This study concerns a nanobody, a single-domain antibody of 116 residues, set against the SprT-like domain-containing protein from Sphingobacteriales, of which the sequence here may be only one domain. Nothing described below has been made or tested in a laboratory: the structures and the effects on binding are all computed. Residues are numbered sequentially along each chain shown, not by an antibody scheme.

The target sequence: MRKQPAKMVKPANPKMDKTLKQKYKEDFAALTTLVNSFDPCGLIGSGAPPDEYDCLTHKLLSAVYNKKTLQELKDLVLHELTHHFAVLPDTATLEEPVKSRFYNNLNNLLAALENKFY

The starting nanobody: EVQLVESGGGLVQAGGSLRLFCAASGFTVSSYLMAWLRQAPGKRREWVALIYDDGSTRYADSVKDRFTISRDNAKNTVSLQMNSLKPEDTAIYFCARPQLMGNYLWGQGTQVTVSS

Predicted starting complex, target first:
């Protein structure tokens, strides 16, 4: 029984398929690496624990599983930086060179998400 | 016009306590992520504590249960209560407002020296 491959089957009972749970863990770990490399608030670079962005990572992974567009993923990141992390002022007020660096790094994150999950 | 000014540093005996204050002007501290960092001689600046706009807090493992970050919205200040101080806590302590891409708004720092 334990050697049989897991199936992509919706359970009749509330138990989650073991293969889906493992896929979630692997995807969450991969996305954590991408989000921590993005490090939009400089928290990881200043020594914060690696789970500091987990709220953002969780929301992005949920959006990926719900097949959101890259624009929707971008909007989600901007929303979280404005409202949860409170480090993004009104979107109209970013100044150079921070503005270009931020959007370049955000676009790199979105490209990596597309490559990995889409 | 946007400024952070730390105060409350000084010399204290090991096992003692000290309270640092950070006065903010030009913005409302309760609307932003705020942080304390420290830099010991010859070391990189390191993260100590965070307070989020919703009031939730995070701490470096080395200070957990000894240090408490808090804020006073009426005075527009952030504080760091430091208890059970050790010589290893000797550093310049900086109040900061984290900003995108690590371009933080910094105070000038306040010296804390813990003697044995």
């Amino acid at each position: 029984m334990r050697k049989q491959p897991a199936k992509m089957v919706k359970p009749a009972n509330p138990k989650m398929d073991k293969t889906l749970k493992q896929k979630y863990k692997e995807d969450f770990a991969a996305l954590t690496t991408l989000v921590n490399s993005f490090d939009p608030c400089g928290l990881i670079g200043s020594g914060a624990p690696p789970d500091e962005y987990d709220c953002l990572t969780h929301k992005l992974l949920s959006a990926v599983y719900n097949k959101k567009t890259l624009q929707e993923l971008k909007d989600l990141v901007l929303h979280e930086l404005t409202h949860h992390f409170a480090v993004l002022p009104d979107t109209a007020t970013l100044e150079e060179p921070v503005k270009s660096r931020f959007y370049n790094n955000l676009n790199n994150l979105l490209a990596a998400l597309e490559n990995k999950f889409y | 016009e946007v400024q952070l000014v730390e105060s409350g540093g000084g010399l204290v005996q090991a096992g003692g306590s000290l309270r640092l204050f950070c006065a903010a002007s030009g913005f409302t501290v309760s609307s932003y992520l705020m942080a304390w960092l420290r830099q010991a001689p010859g070391k990189r600046r390191e993260w100590v504590a965070l307070i989020y706009d919703d009031g939730s807090t995070r701490y470096a493992d080395s200070v957990k249960d000894r240090f408490t970050i808090s804020r006073d919205n009426a005075k527009n200040t952030v504080s760091l209560q430091m208890n059970s101080l050790k010589p290893e806590d000797t550093a310049i302590y900086f109040c900061a407002r984290p900003q995108l891409m690590g371009n933080y708004l910094w105070g000038q720092g306040t010296q804390v020296t813990v003697s044995s």

In the modelled complex, the starting design sits on a surface built from target helices and the loops between them. CDR3 supplies much of the contact. Leu100 lies among target residues Val87, Leu88, Leu94 and Phe102; Met101 pairs backbone to backbone with Pro40 and rests on Phe102 and Asn105; Asn103 packs on Val98; and the side chain of Tyr104 hydrogen-bonds to the backbone of Cys41 and Gly42. In CDR2, Leu50 packs on Leu43 and Glu52, Tyr52 hydrogen-bonds to Glu52 and packs on Phe85, Asp53 touches Ala86, and Arg58 forms a salt bridge with Asp51 and Glu52. Leu33 of CDR1 packs on Leu43 and Val87, while framework residue Trp47 pairs its backbone with Ser46 and covers Gly47, Ala48 and Pro49.

## Y52K in CDR2

What happens when binder Tyr52 becomes a lysine?

The mutant ranks lower than the starting design, which remains the current lead. Tyr52 hydrogen-bonds to target Glu52 and packs on Phe85. Lys52 keeps the Phe85 contact but hydrogen-bonds to His84 instead, and the packing of binder Asn103 on Val98 disappears. The new partner apparently does not make up for the lost ones.

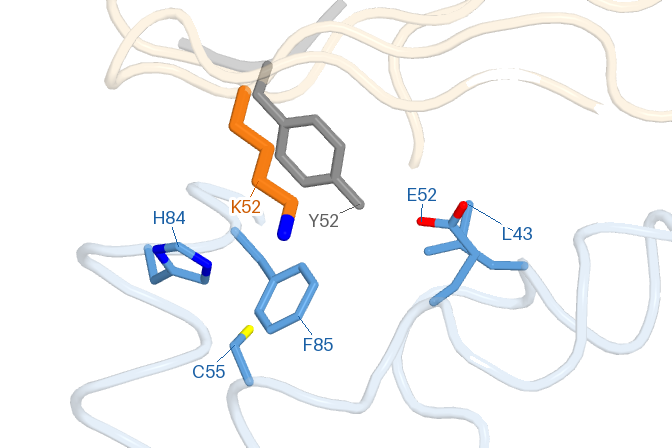
Y52K, with the old side chain gray, the new one orange and target residues Leu43, Glu52, Cys55, His84 and Phe85 blue. Throughout, dashed lines are the polar contacts of just the one model drawn; the text goes by what most predictions agree on, which may be fewer bonds.

## S31D in CDR1

Does a negative charge at binder position 31 matter, when serine gives way to aspartate?

Hardly: the mutant scores level with the current lead, which stays as it was. Ser31 only grazes target Ala86, and Asp31 does the same. A small alanine offers a charged group no obvious partner, which may be why the substitution is neutral.

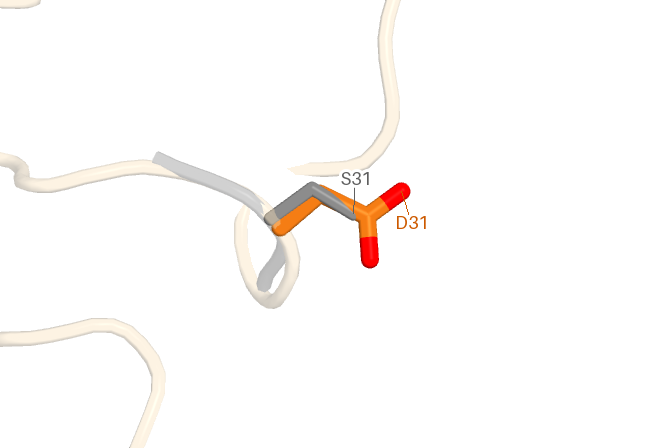
S31D, with no target residue close enough to be drawn.

## Y52F in CDR2

If Tyr52 becomes phenylalanine, losing only its hydroxyl group, how does the design fare?

Predicted affinity decreases, so tyrosine stays in the current lead. Phe52 still packs on target Phe85, but the hydrogen bond to Glu52 is gone. Since the aromatic ring remains, the likely cause is the loss of that polar contact. This also fits the lysine mutant, which gives up the same bond.

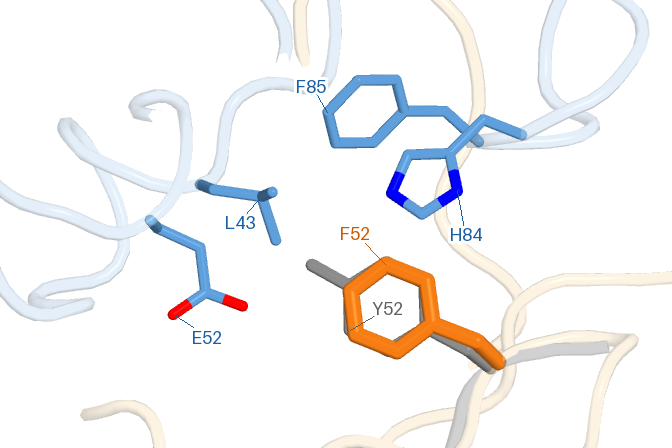
Y52F, shown with target residues Leu43, Glu52, His84 and Phe85.

## Y104V in CDR3

Can a smaller, purely hydrophobic valine stand in for binder Tyr104?

This mutant ranks far lower, and the current lead is unchanged. Tyr104 hydrogen-bonds through its side chain to the backbone of target Cys41 and Gly42. Valine cannot make such a bond, and the model no longer settles on a trustworthy placement, so there are no new contacts to interpret. Losing both polarity and size probably hurts here.

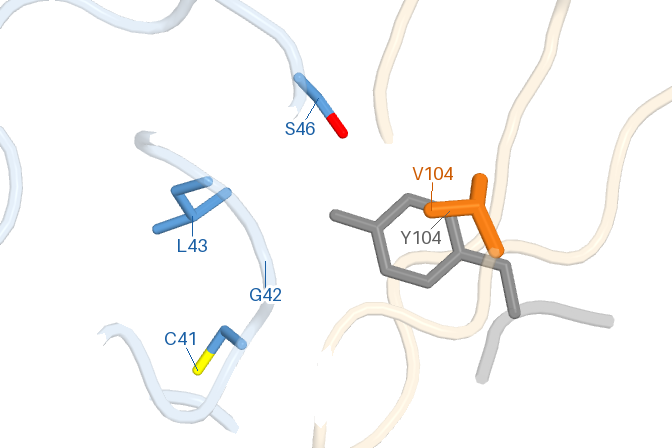
Y104V, shown with target residues Cys41, Gly42, Leu43 and Ser46.

## M101E in CDR3

What does exchanging the hydrophobic Met101 for a charged glutamate do?

The mutant and the current lead score about the same, and methionine is kept. Both residues pair backbone to backbone with target Pro40 and pack on Phe102. Where Met101 also packs on Asn105, Glu101 hydrogen-bonds to it and gains contacts with Val98 and Arg101. The polar gains may offset the loss of a greasy side chain.

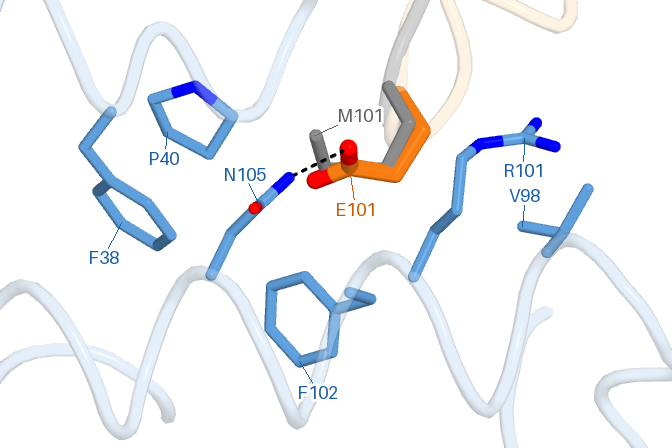
M101E, shown with target residues Phe38, Pro40, Val98, Arg101, Phe102 and Asn105.

## L100K in CDR3

How does the design respond when Leu100 is replaced by a long, positively charged lysine?

Predicted affinity falls sharply, and the current lead stands. Leu100 packs against four target residues, Val87, Leu88, Leu94 and Phe102, all of them hydrophobic. With Lys100 the model finds no arrangement it can trust. A charge placed in such greasy surroundings is a plausible reason.

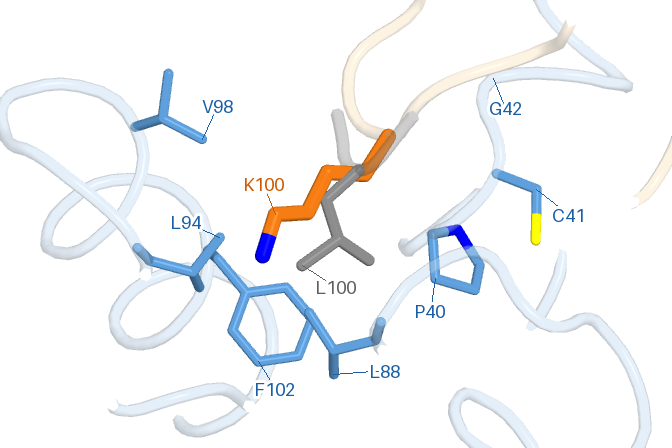
L100K, shown with target residues Pro40, Cys41, Gly42, Leu88, Leu94, Val98 and Phe102.

## L100F in CDR3

Would phenylalanine, hydrophobic but larger and aromatic, serve in place of Leu100?

It scores far below the current lead, so leucine remains. Once more the predicted complex loses its dependable placement, and the leucine's contacts with Val87, Leu88, Leu94 and Phe102 have no reliable replacement. Hydrophobicity alone is therefore not enough at this position; the bulk or shape of the ring is probably what the site resists.

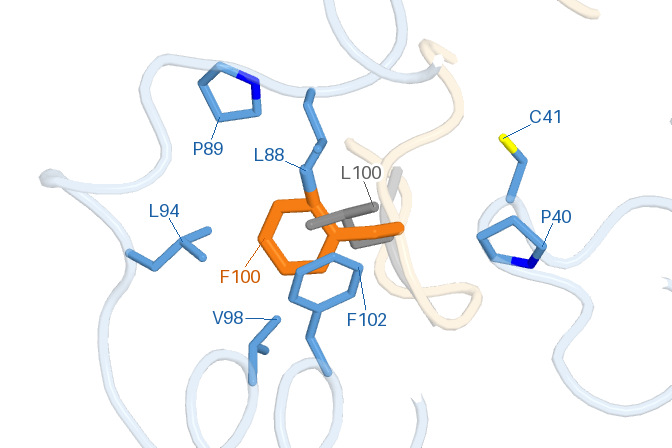
L100F, shown with target residues Pro40, Cys41, Leu88, Pro89, Leu94, Val98 and Phe102.

## D53R in CDR2

What if the charge at binder position 53 is reversed, from aspartate to arginine?

The mutant ranks higher and becomes the current lead, so Arg53 is carried forward. Its direct contact is the one Asp53 had, packing on target Ala86. Nearby, binder Tyr52 now also packs on His84. These modest changes do not fully explain the gain, though the longer, positively charged side chain may suit this edge of the site better.

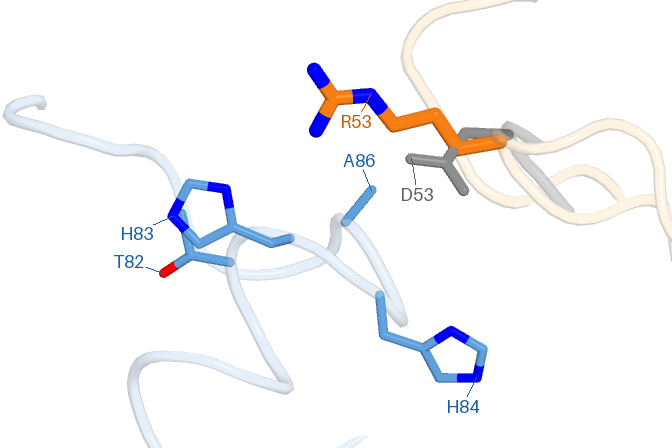
D53R, shown with target residues Thr82, His83, His84 and Ala86.

## L50G in CDR2

With Arg53 in place, what happens if Leu50 loses its whole side chain and becomes glycine?

Surprisingly little: the mutant ranks level with the current lead, and leucine stays. Leu50 packs on target Leu43 and Glu52, whereas Gly50 makes no lasting contact. Binder Trp47 picks up packing on Glu52, which may partly compensate.

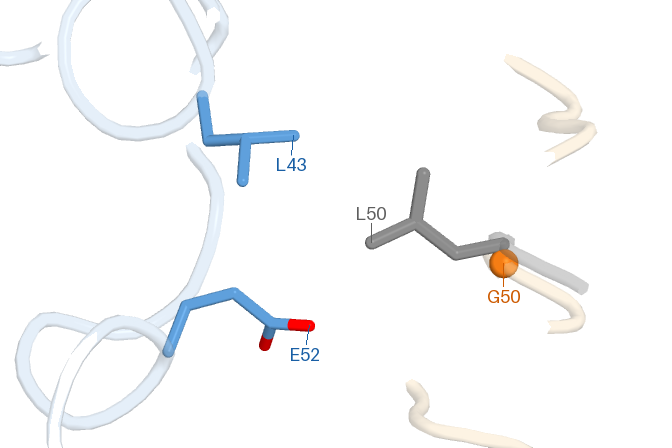
L50G, shown with target residues Leu43 and Glu52.

## R58D in CDR2

Arg58 is positively charged; what does a negatively charged aspartate do there?

No clear change in predicted affinity follows, and the current lead keeps its arginine. That is puzzling, because Arg58 forms a salt bridge with target Asp51 and Glu52, while Asp58 sets a like charge near both. Packing on Glu52 survives, but the contacts do not account for so mild a result.

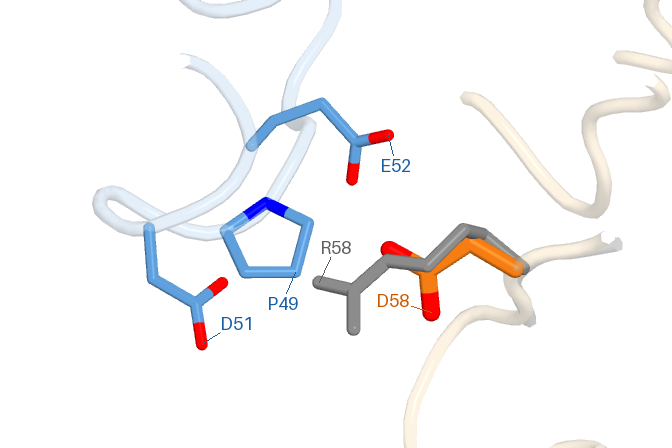
R58D, shown with target residues Pro49, Asp51 and Glu52.

## R58Y in CDR2

And if Arg58 becomes an uncharged, aromatic tyrosine?

This mutant scores far below the current lead, which is retained. Tyr58 still packs on target Glu52 but has no salt bridge to Asp51 or Glu52. The missing salt bridge cannot be the whole story, since aspartate lacks it too and holds level. The bulky ring may fit poorly, but the listed contacts do not show why.

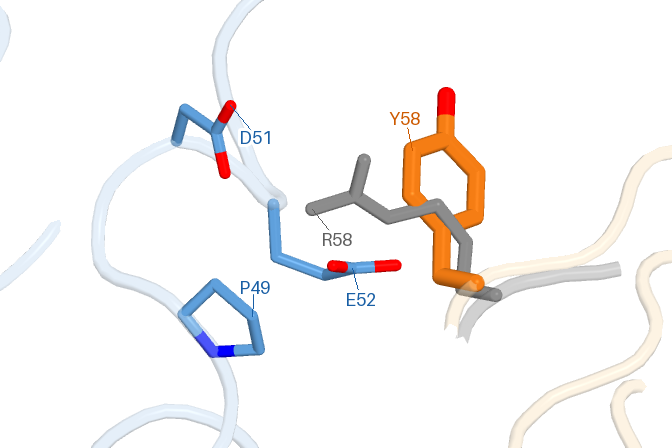
R58Y, shown with target residues Pro49, Asp51 and Glu52.

## N103A in CDR3

Does binder position 103 need its polar amide, or will a small alanine do?

Alanine does about as well: predicted affinity stays essentially flat, and the current lead is unchanged. In this lead Asn103 touches target Val98 only lightly, and so does Ala103. The amide has no polar partner on the target, so little is lost by removing it.

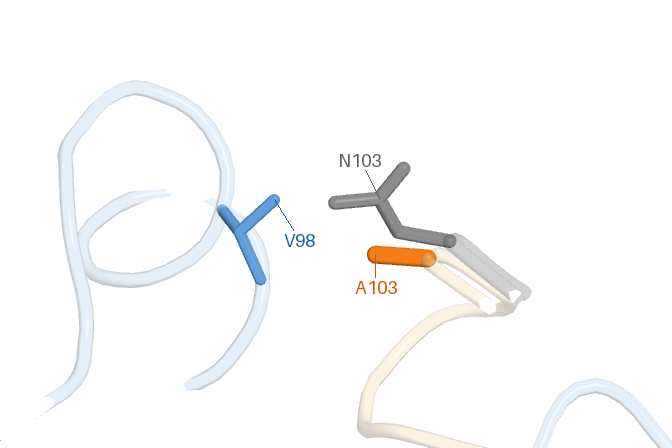
N103A, shown with target residue Val98.

## N103S in CDR3

What of serine at the same position, small like alanine but still polar?

The ranking again shows no real difference, and asparagine remains in the current lead. Ser103 has the same faint contact with target Val98 as Asn103. Across both substitutions, neither size nor polarity appears to count for much here.

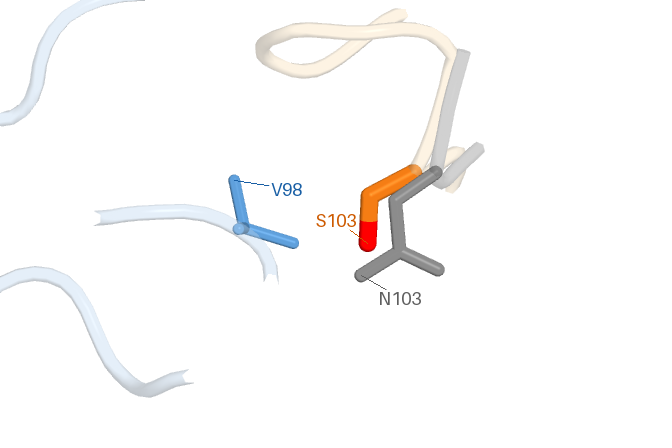
N103S, shown with target residue Val98.

## Y104W in CDR3

Valine has already been tried at position 104; what does the larger, aromatic tryptophan do?

It ranks higher than the current lead and takes its place, so Trp104 is carried forward beside Arg53. Tyr104 hydrogen-bonds to the backbone of both Cys41 and Gly42. Trp104 keeps the bond to Cys41 and packs on Gly42, Leu43 and Ser46. The broader surface it buries probably outweighs the lost hydrogen bond.

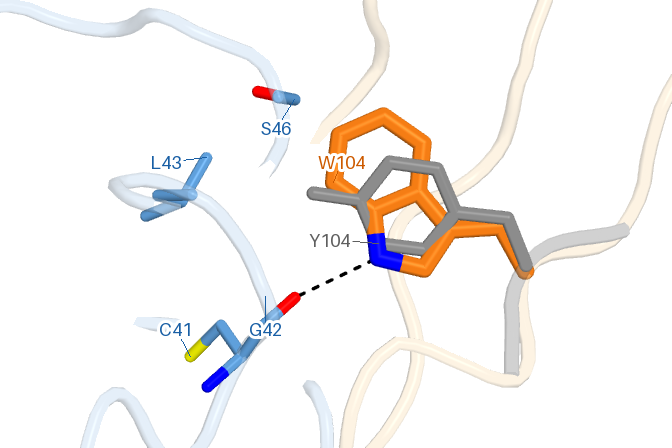
Y104W, shown with target residues Cys41, Gly42, Leu43 and Ser46.

## S31D in CDR1, on the new lead

Does the Ser31 to aspartate substitution behave differently now that Arg53 and Trp104 are present?

It does not: the mutant scores about even with the current lead, and serine stays. Both side chains merely brush target Ala86, as they did in the starting design. The position seems to lie too far out to have much influence.

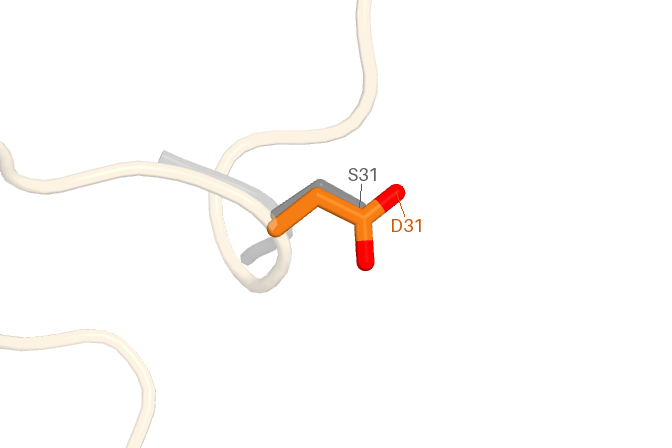
S31D on the later lead, with no target residue close enough to be drawn.

## L33G in CDR1

How much depends on the side chain of Leu33, once glycine removes it?

A great deal, it seems, for the mutant ranks far lower and the current lead stands. Leu33 packs on target Leu43; Gly33 only skims Phe85 and Ala86. Binder Leu50 also loses its packing on Glu52, though Met101 gains contact with Val98. The loss of hydrophobic bulk is the likeliest cause.

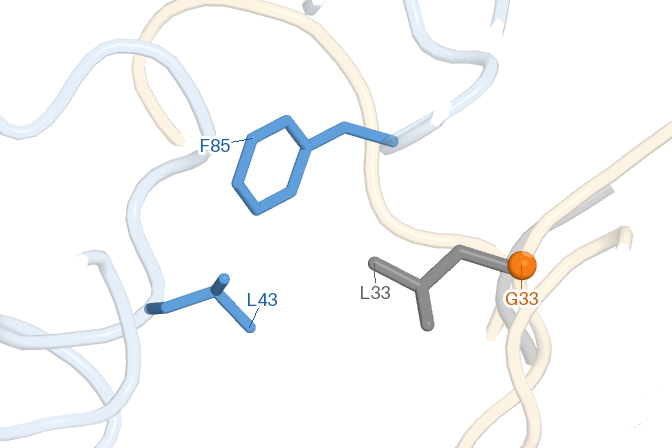
L33G, shown with target residues Leu43 and Phe85.

## P98V in CDR3

What follows when Pro98, near the start of CDR3, becomes valine?

Predicted affinity increases, and the mutant becomes the current lead, with Val98 joining Arg53 and Trp104. Pro98 has only slight contact with target Cys41 and Val87. Val98 packs on both and on Leu43 as well. A hydrophobic side chain meeting a largely hydrophobic patch offers a reasonable explanation.

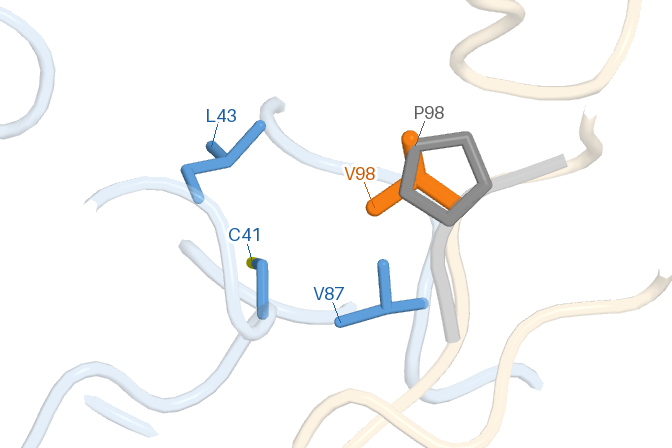
P98V, shown with target residues Cys41, Leu43 and Val87.

## L50N in CDR2

Can a polar asparagine replace Leu50?

It can, at no evident cost or benefit: the mutant ranks alongside the current lead, which keeps leucine. Leu50 packs on target Leu43 and Glu52, while Asn50 trades this for a hydrogen bond to Glu52. That exchange may roughly balance, although glycine at this position also holds level with no such bond.

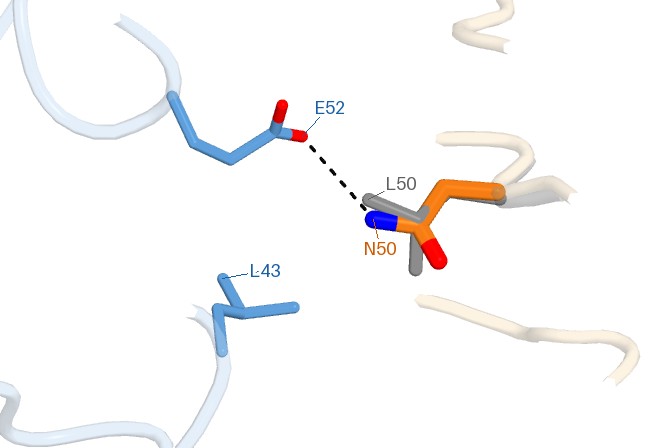
L50N, shown with target residues Leu43 and Glu52.

## R53K in CDR2

Is arginine special at position 53, or does lysine, with the same charge, do as well?

The two score about the same, and Arg53 stays in the current lead. Its side chain hydrogen-bonds to the backbone of target His83 and packs on Ala86, whereas Lys53 touches both only weakly. The shared positive charge may matter more than these particular contacts.

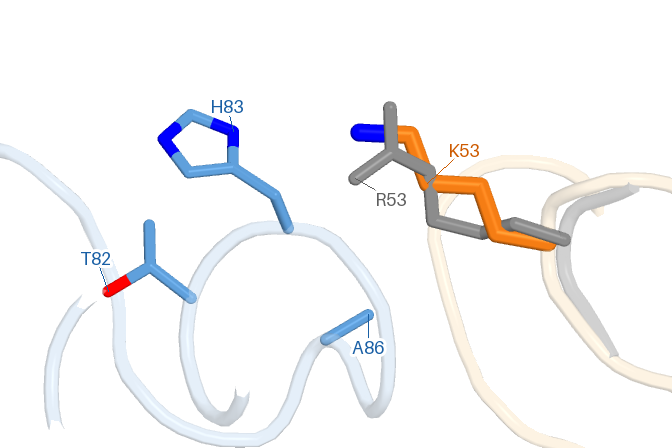
R53K, shown with target residues Thr82, His83 and Ala86.

## The design that results

The best design carries D53R, Y104W and P98V together, and it ranks far higher than the starting nanobody.

Its sequence: EVQLVESGGGLVQAGGSLRLFCAASGFTVSSYLMAWLRQAPGKRREWVALIYRDGSTRYADSVKDRFTISRDNAKNTVSLQMNSLKPEDTAIYFCARVQLMGNWLWGQGTQVTVSS

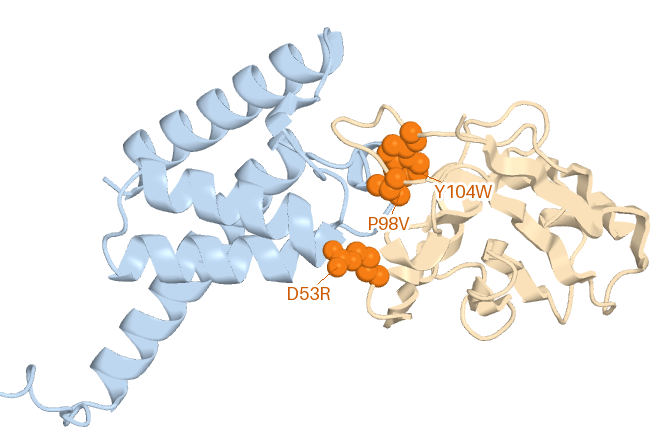
The whole final complex, target pale blue and binder pale orange, with the side chains that differ from the start as orange spheres.

## What this target wants from a binder

The predictions favor a hydrophobic core in CDR3 and CDR1. Position 100 wants leucine, facing Val87, Leu88, Leu94 and Phe102 of the target; both a charged lysine and a bulkier phenylalanine are heavily penalized. Position 33 wants a hydrophobic side chain rather than bare glycine. Position 98 gains from valine over proline, and position 104 favors a large aromatic residue that can also hydrogen-bond to the backbone of Cys41: tryptophan above tyrosine, with valine far behind.

In CDR2, position 52 does best with tyrosine, whose ring meets Phe85 while its side chain hydrogen-bonds to Glu52. Position 53 prefers a positive charge to aspartate, with arginine and lysine about equal. Position 58 is less clear: arginine and aspartate are comparable, but tyrosine is best avoided.

Positions 31, 50 and 103 tolerate every substitution tried, and position 101 accepts glutamate, so they leave room for other design needs. The broader lesson is that a contact's presence does not prove its importance: the salt bridge of Arg58 looks valuable, yet aspartate replaces it with no clear predicted loss.